The difficulty with this site is that it asks for two kinds of chemistry at once. The target is a DUF4177 domain-containing protein from Micromonosporaceae, and its exposed face mixes aromatic rings and small greasy side chains with arginines, a histidine, asparagines and threonines. A binder has to cover the greasy part without leaving the polar groups around it unsatisfied. The binder here is a 63-residue minibinder, altered a few residues at a time. Read every structure and binding effect below as a prediction computed from models, not as a measurement.

Target: MTTIETAEQIGRNRTVSAAAVLQGRAQLDGYPFHYLAVTSDSVSWALHAVEHLRQYGWELVNVAPFTTMNTPHAFLRRVPPVDGATGGAAGL

Starting binder: SAFWETLLAIFDDPAGVRRFLDMLARENGLPVDDEVREFFSAILDREERLYAEDGFRYRYPRR

Predicted starting complex, target first:
């Protein structure tokens, strides 16, 4: 069964899988932090997930292998909101 | 405290963990502050949980 990763679960690890993002299984509405990591076995998949998340106010800072398994991590930060800006995507 | 024991084995002293977190911030173009330290610490805490399930020997080179 496919499992939804909730903002609370993602917040505990500050990490979400690229697969969850691309398959619509990552619920980031309510995630309270300014930084997030996207992980994947593939840099290409991580970057596709990053591109998806740009619509929701996240920007890529860097991509690096991390942890003992050298797993690709894309490190993201929130883009500050712009005063008076017309609609962007809500919820992320 | 398996998390701390793992990091001490990598860095040889308790202050090494803080230096490691600050190095991660700098190498990734992030500010060196408590928020970023908490960010990387949470990711490493997740790694520790996975390490405990798989045993220490699988996670670190020995040769």
């Amino acid at each position: 069964m496919t499992t939804i990763e909730t903002a609370e679960q993602i917040g505990r690890n500050r990490t979400v899988s690229a697969a969850a993002v691309l398959q619509g299984r990552a619920q980031l509405d309510g995630y309270p932090f300014h930084y997030l990591a996207v992980t994947s076995d593939s840099v290409s998949w991580a970057l596709h997930a990053v591109e998806h998340l740009r619509q929701y106010g996240w920007e890529l800072v860097n991509v690096a292998p991390f942890t003992t398994m050298n797993t690709p991590h894309a490190f993201l930060r929130r883009v500050p909101p712009v005063d008076g800006a017309t609609g962007g995507a809500a919820g992320l | 405290s398996a998390f701390w024991e793992t990091l001490l084995a990598i860095f040889d002293d308790p202050a090494g963990v803080r230096r490691f977190l600050d190095m991660l911030a700098r190498e990734n173009g992030l500010p060196v502050d408590d928020e970023v330290r908490e960010f990387f610490s949470a990711i490493l805490d997740r790694e520790e949980r996975l390490y405990a399930e798989d045993g220490f020997r699988y996670r670190y080179p020995r040769r």

In the starting model, the binder's third helix does most of the work. Its F39 lies over target R14, Y35, L36, A37 and F75, while F40 covers target F66 and F75. I43 and L44 also rest on F66, as does L24 from helix 2. Around this greasy center, binder E35 hydrogen-bonds to target H34, N28 to N62, E47 to T68 and R49 to N13. Each trial below is compared with the parent sequence, meaning the best design so far.

Trial 1 makes two changes, E5->Y in helix 1 and Y60->R in the C-terminal loop. E5 has no steady target contact, and Y60 only grazes target T68. The pair is strongly disfavored by the calculation, so the parent sequence stays as it was. The model no longer settles on a reliable placement for the binder, so there are no new contacts to read, and the old ones don't explain so large a drop.

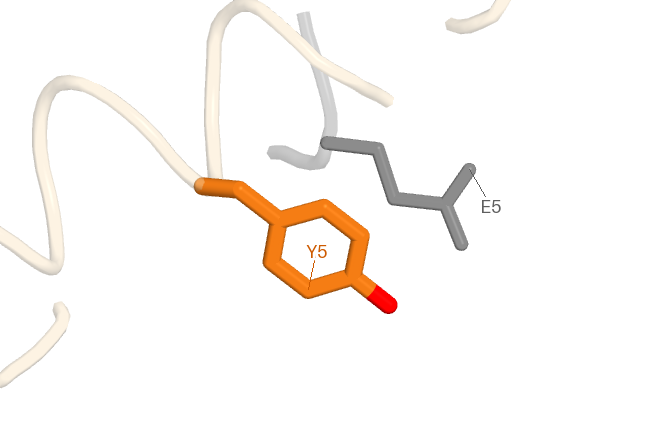
Close-up of E5->Y, old side chain gray and new one orange, with the variant laid onto the earlier design's pose and no target residue near enough to draw in blue. These views use one predicted model apiece and draw its polar contacts as dashes; the text counts only contacts that most of the models share.

Trial 2 stays in that loop with R59->M and Y60->K. R59 touches nothing on the target, and Y60 has only its light brush with T68. Predicted affinity is essentially unchanged, and the parent sequence is kept. Neither new side chain makes a steady contact, though binder W4 now rests on T68. A likely reading is that these two positions sit too far out to matter much.

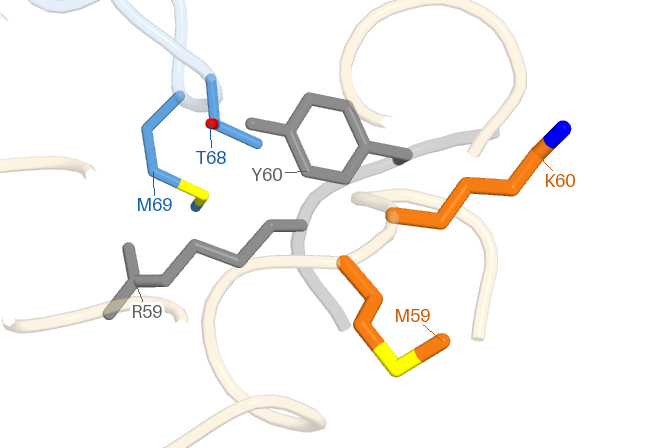
Close-up of R59->M and Y60->K, with target T68 and M69.

Trial 3 combines I10->V and F11->K in helix 1, E48->M in helix 3 and A52->G in the loop after it. None of the four old residues has a steady target contact. The set is computed to be favorable, a plain improvement, and all four changes are carried forward. The new side chains don't touch the target either. Elsewhere, binder F3 now meets F66 and E47 hydrogen-bonds to the backbone of T68, while R49 loses its bond to N13. Those shifts may contribute, but nothing here separates the four changes.

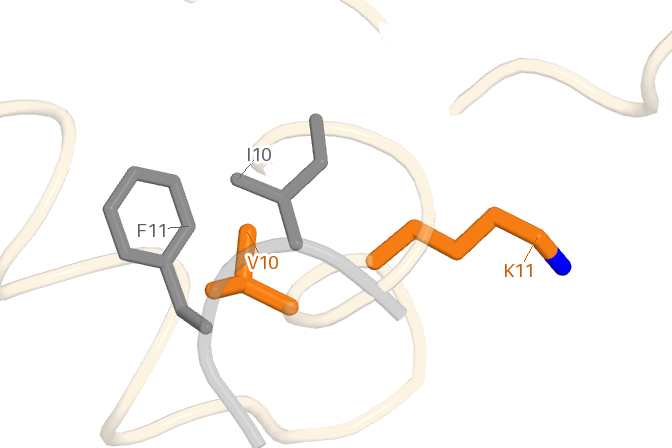
Close-up of I10->V and F11->K, with the old binder laid onto the new pose and no target residue near enough to draw.

Trial 4 changes four helix 3 residues: E38->R, I43->K, R46->Y and E47->I. In the parent sequence E38 forms a salt bridge with target R14, I43 covers F66, R46 lies on N13, and E47 contacts T67 and T68, with hydrogen bonds to T68. The variant ranks lower. K43 does gain hydrogen bonds to target T15 and H73, and Y46 reaches R12 and N13, but R38 only skims R14 and I47 gives up the threonines for F66. One plausible cost is charge: an arginine facing R14 repels where a glutamate attracted.

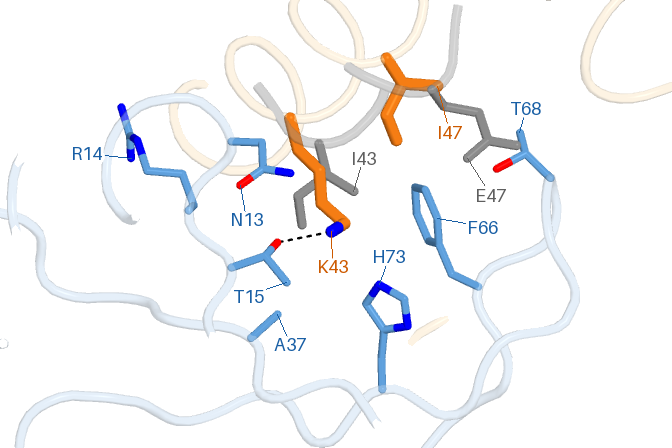
Close-up of I43->K and E47->I, with target residues including T15, F66, T68 and H73.

Trial 5 pairs E27->Q, at the end of helix 2, with Y51->L, at the end of helix 3. E27 is only marginally near target N62, and Y51 lies against T68. The calculation sees no real difference, so the parent sequence stands. Q27 is as marginal as E27 was, and L51 still covers T68. Leucine probably supplies enough greasy surface for that contact.

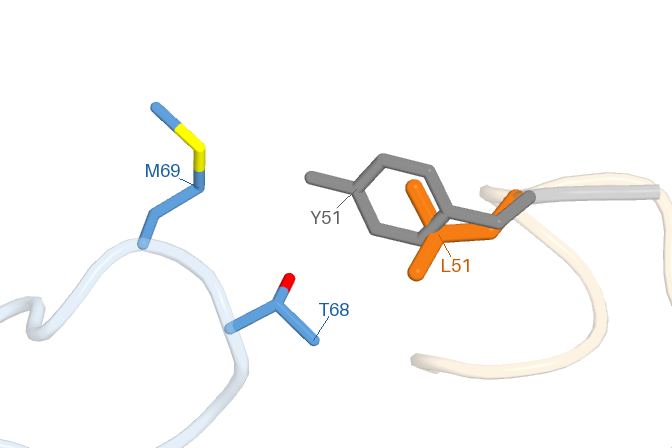
Close-up of Y51->L, with target T68 and M69.

Trial 6 tests E35->D, F39->L and E47->H in helix 3, plus R57->L in the C-terminal loop. E35 bonds to H34 and touches Y35, F39 spans its five target residues, E47 holds T67 and T68, and R57 contacts nothing. Predicted affinity falls, and the changes are dropped. D35 loses H34, L39 no longer reaches A37 or F75, and H47 keeps only part of the bonding to T68. Smaller side chains at 35 and 39 may simply cover less of the target, though four changes share the result.

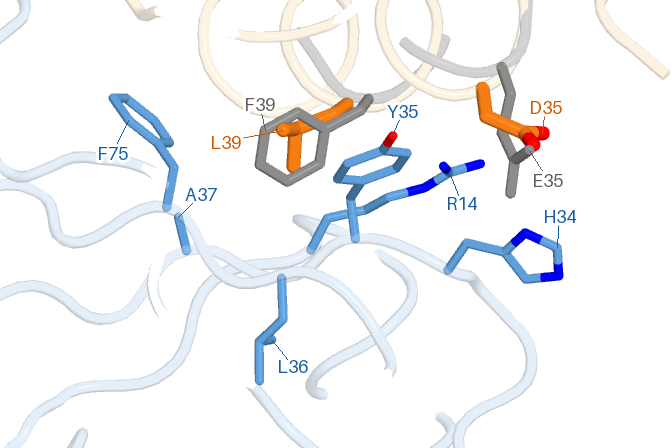
Close-up of F39->L and E35->D, with target residues including H34, Y35, A37 and F75.

Trial 7 returns to helix 3 with E35->D, F39->Y, I43->F and E47->K. The old residues are the H34 partner, the broad aromatic contact, a greasy contact on F66 and the acid at T67 and T68. This set is computed to be very unfavorable and is not kept. The binder's placement becomes unreliable, so no new contacts can be trusted. Changing four contact residues together may be too much for the interface, but the blame can't be divided.

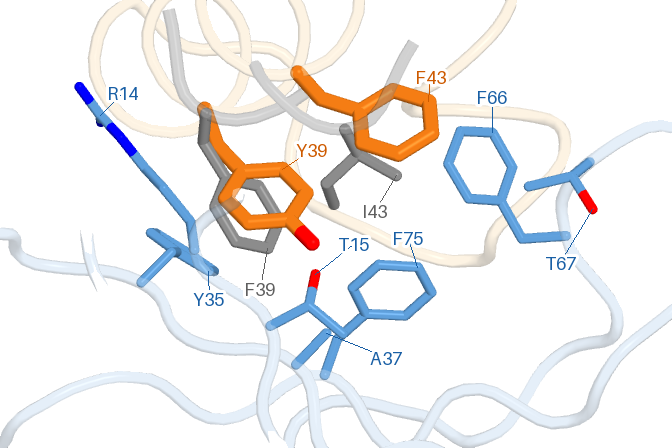
Close-up of F39->Y and I43->F, with target residues including R14, Y35, F66 and F75.

Trial 8 takes E35->F, F39->Y, F40->L and R57->K. E35 and F39 have the roles already described, F40 lies on F66 and F75, and R57 is free of the target. The variant ranks far lower, and the parent sequence remains. Y39 keeps every contact of F39 and adds a hydrogen bond to the backbone of A37. However, F35 hardly meets Y35 and has no bond to H34, and L40 loses F75. The likely costs are a missing polar partner for H34 and less aromatic surface at 40.

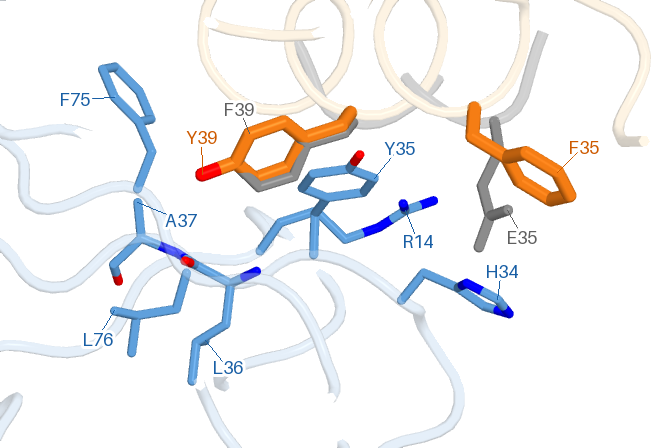
Close-up of F39->Y and E35->F, with target residues including H34, Y35, L36 and F75.

Trial 9 spreads its changes out: N28->Y in helix 2, P31->L in the following loop, and E38->F and F40->E in helix 3. N28 bonds to N62 and touches F75, P31 is only just near Y35, E38 pairs with R14, and F40 covers F66 and F75. The calculation disfavors this set heavily, and it is discarded. No dependable placement remains. An acid at 40, facing two phenylalanines, is a poor chemical match and may be part of the reason.

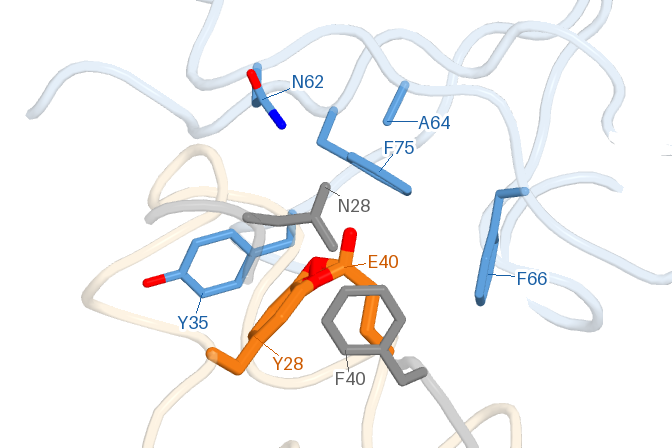
Close-up of N28->Y and F40->E, with the variant laid onto the earlier design's pose and target residues including N62, F66 and F75.

Trial 10 is gentler, swapping one greasy side chain for another: L24->M in helix 2 and I43->L in helix 3. Both old residues rest on F66. Even so, predicted affinity drops plainly, and the parent sequence is retained. M24 and L43 both still meet F66, and L43 also touches R14, but the neighboring binder L44 loses its F66 contact. Perhaps the fit around that ring is sensitive to side-chain shape, though the pair doesn't show which change matters.

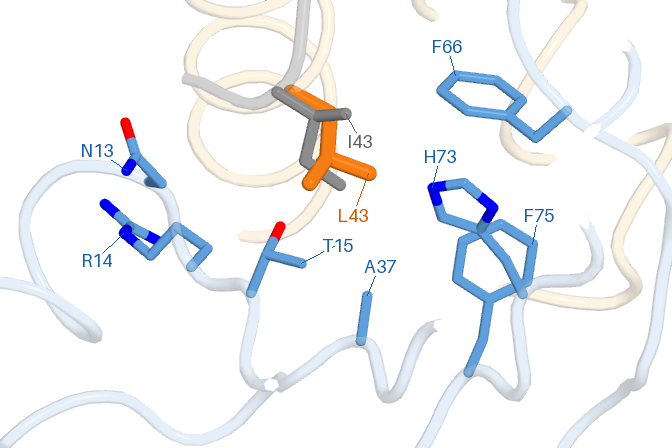
Close-up of I43->L, with target residues including R14, T15, F66 and H73.

Trial 11 pairs L24->D with E38->L. The first replaces a greasy contact on F66, the second the salt bridge to R14. The outcome is a large predicted loss, and neither change is carried forward. The binder has no reliable placement. The pattern is what one would expect from putting a charge where F66 wants a greasy partner and a greasy group where R14 wants an acid.

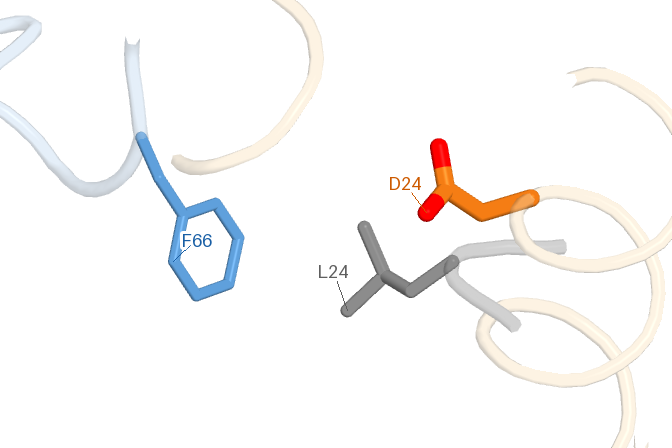
Close-up of L24->D, with the variant laid onto the earlier design's pose and target F66.

Trial 12 changes F3->R near the start of helix 1 and R57->W in the C-terminal loop. F3 covers F66, T67 and T68, whereas R57 touches nothing. The pair is disfavored by the calculation, and the parent sequence stays. R3 keeps only a faint contact with F66, and W57 finds no partner. Losing the aromatic cover at position 3 is the likelier cause, but W57 can't be cleared.

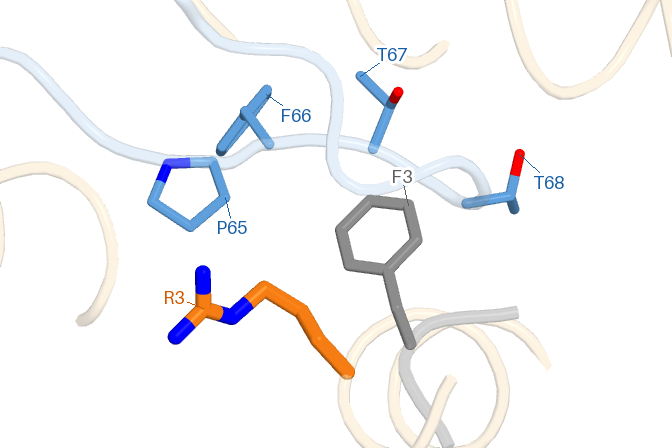
Close-up of F3->R, with target P65, F66, T67 and T68.

Trial 13 consists of close relatives: L30->I in the loop before helix 3, then E38->D, F39->Y and L44->I within it. L30 touches Y35 and V61, E38 pairs with R14, F39 makes its broad contact, and L44 rests on F66. Despite the modest swaps, the variant ranks far lower and is dropped. Y39 keeps its contacts and adds a bond to the backbone of L36, but I30 loses V61, D38 hardly reaches R14, and I44 hardly reaches F66. Several weakened contacts may add up; a shorter acid at 38, for one, has less reach.

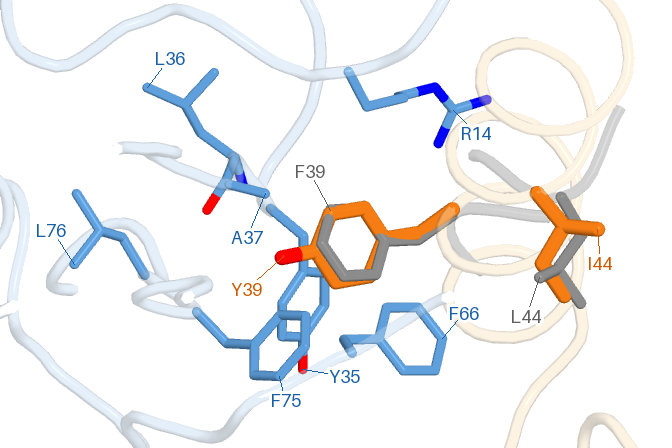
Close-up of F39->Y and L44->I, with target residues including R14, Y35, F66 and F75.

Trial 14 uses L30->I, F39->L and E47->R, with R62->F near the C-terminus. The first three replace the contacts to Y35 and V61, the broad aromatic contact and the acid at T67 and T68; R62 is off the target. Binding is predicted to be much weaker, so the parent sequence is unchanged. I30 trades V61 for F75, L39 loses A37, and R47 leaves the threonines for M69 and T71. E35 picks up new backbone bonds, which evidently don't compensate. The lost acid at 47 and the smaller side chain at 39 are both plausible contributors.

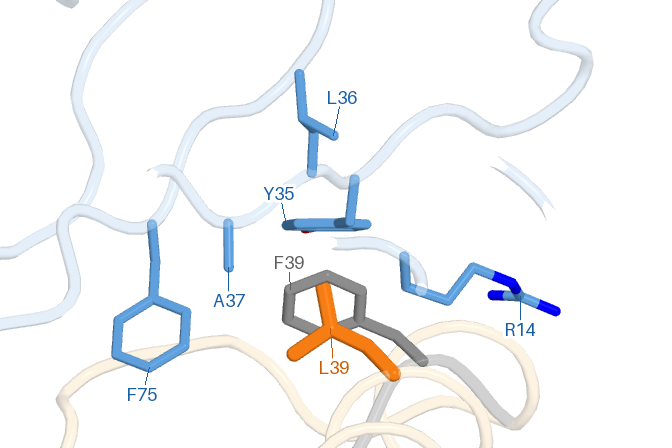
Close-up of F39->L, with target R14, Y35, L36, A37 and F75.

Trial 15 makes W4->H in helix 1, L24->G in helix 2, and I43->N and E47->Q in helix 3. W4 lies on T68, L24 and I43 on F66, and E47 bonds to T68. This is another large predicted loss, and nothing is kept. The model can't place the binder with confidence. Two greasy contacts on F66 are replaced by a residue with no side chain to speak of and by a polar one, which probably leaves that ring poorly covered.

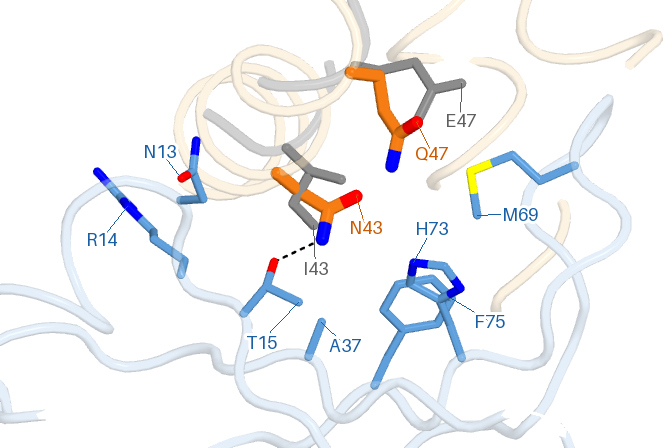
Close-up of I43->N and E47->Q, with target residues including R14, T15, M69 and F75.

Trial 16 changes two loop residues, E53->V and P61->R, neither of which has a steady target contact. Predicted affinity rises plainly, and both changes join the parent sequence. V53 and R61 don't touch the target themselves. Elsewhere, binder Y51 now hydrogen-bonds to T68 instead of lying against it, and R57 comes near R14, a like charge. The contacts don't really explain the gain, and the two changes are not separated.

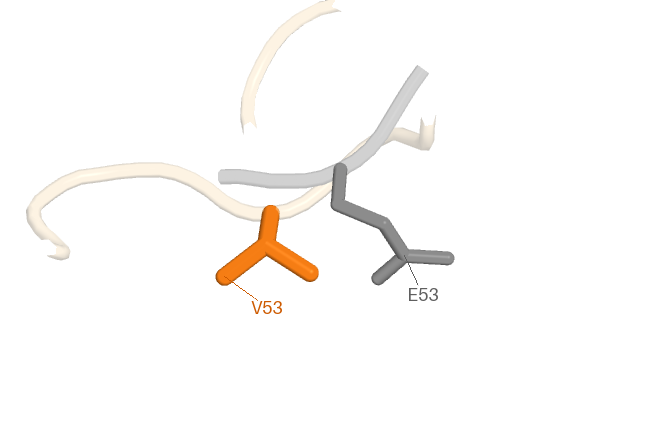
Close-up of E53->V, with no target residue near enough to draw.

Trial 17 tries K11->F in helix 1, which restores the starting residue there, and V17->A in helix 2. Neither position touches the target. The variant ranks lower, and the parent sequence keeps K11 and V17. The new residues have no contacts either, but binder R57 loses a hydrogen bond to the backbone of target R12. Both changes act from a distance, if at all through that bond, so the cause remains open.

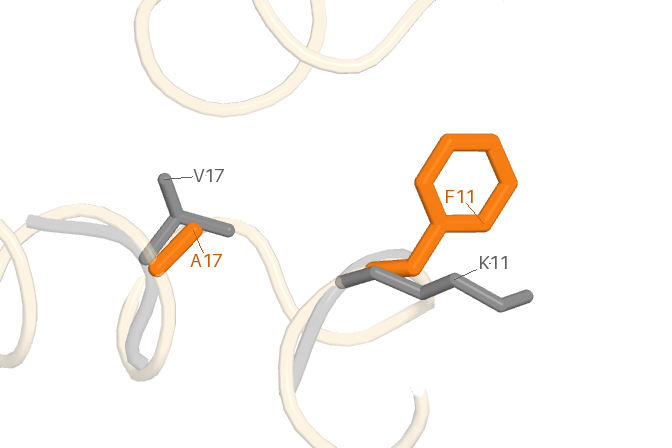
Close-up of K11->F and V17->A, with no target residue near enough to draw.

Trial 18 makes W4->Y and R57->E. W4 rests on T68; R57 bonds to the backbone of R12 while sitting close to the like charge of R14. The pair is computed to be unfavorable and is not adopted. Y4 still covers T68, but E57 makes no steady contact. On charge alone an acid near two arginines might look attractive, so the lost bond to R12 possibly counts for more.

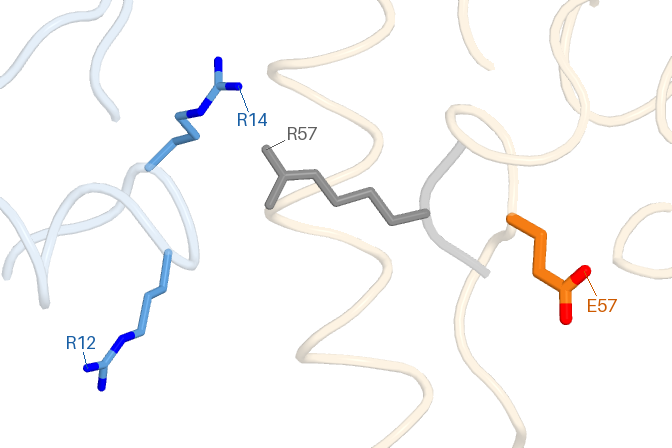
Close-up of R57->E, with target R12 and R14.

Trial 19 joins L24->E in helix 2, L30->V in the loop, and F40->Y and R46->L in helix 3. The old residues touch F66; Y35 and V61; F66 and F75; and N13, respectively. The set is strongly disfavored by the calculation, and the parent sequence stands. Oddly, all four new residues keep those same partners, while Y51 loses its bond to T68. The contact list alone doesn't explain the size of the drop, though a charged glutamate against F66 is a plausible part of it.

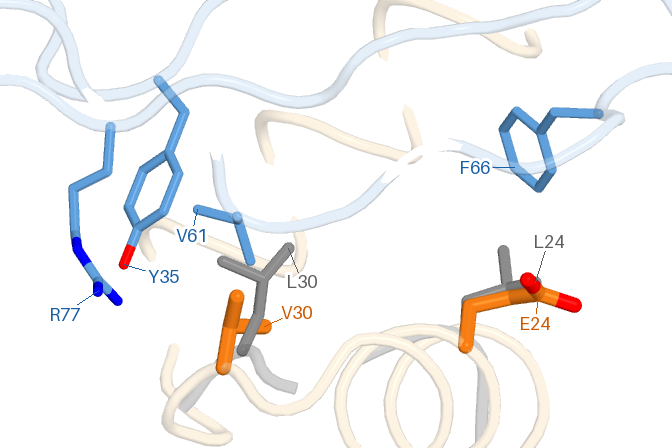
Close-up of L30->V and L24->E, with target Y35, V61, F66 and R77.

The best design overall is therefore the one from trial 16, carrying I10->V, F11->K, E48->M, A52->G, E53->V and P61->R. It is predicted to bind far better than the starting binder.

Final binder: SAFWETLLAVKDDPAGVRRFLDMLARENGLPVDDEVREFFSAILDREMRLYGVDGFRYRYRRR

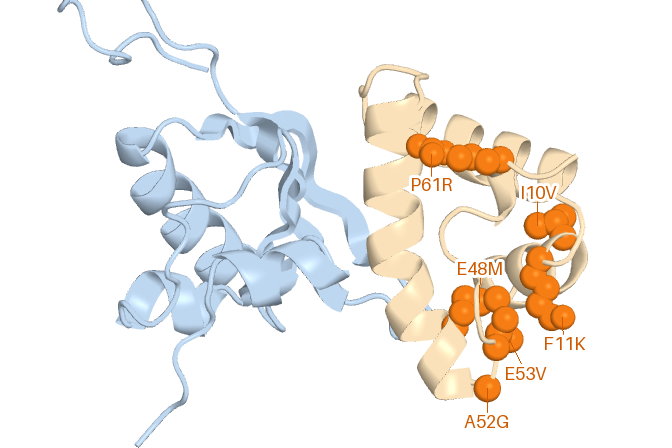
The whole final complex, target pale blue and binder pale orange, with the side chains that differ from the start shown as orange spheres.

What does this target want from a binder? The predictions favor a greasy center around target F66, F75 and Y35. Binder F39 and F40 supply large aromatic surface, and L24, I43, L44 and F3 close around F66. Leucine at 39 loses coverage in both sets that contain it. Tyrosine there keeps the contacts, yet appears only in sets that rank far lower, so it is unproven rather than excluded. At 24, charged residues and glycine all fall in heavily disfavored sets, and even methionine comes with a plain loss. L30, over Y35 and V61, has no successful substitute among isoleucine and valine.

Around that center, the predictions favor acids at three positions: E35 for H34, E38 for R14, and E47 for T67 and T68. Every replacement tried at these positions sits in a losing set, including aspartate at 35 and 38, so length may matter as well as charge. N28 for N62 and R57 for the backbone of R12 look worth keeping, on thinner evidence. Position 51 is more forgiving, since leucine serves about as well as tyrosine.

What the predictions advise against is a charge facing F66, a base facing R14, and several contact residues changed at once. Both improvements come from positions that don't touch the target, so once the contacts are in place, the residues outside the interface are a sensible place to look. Since almost every change was tested in company, treat these as strong hints about positions, not verdicts on single residues.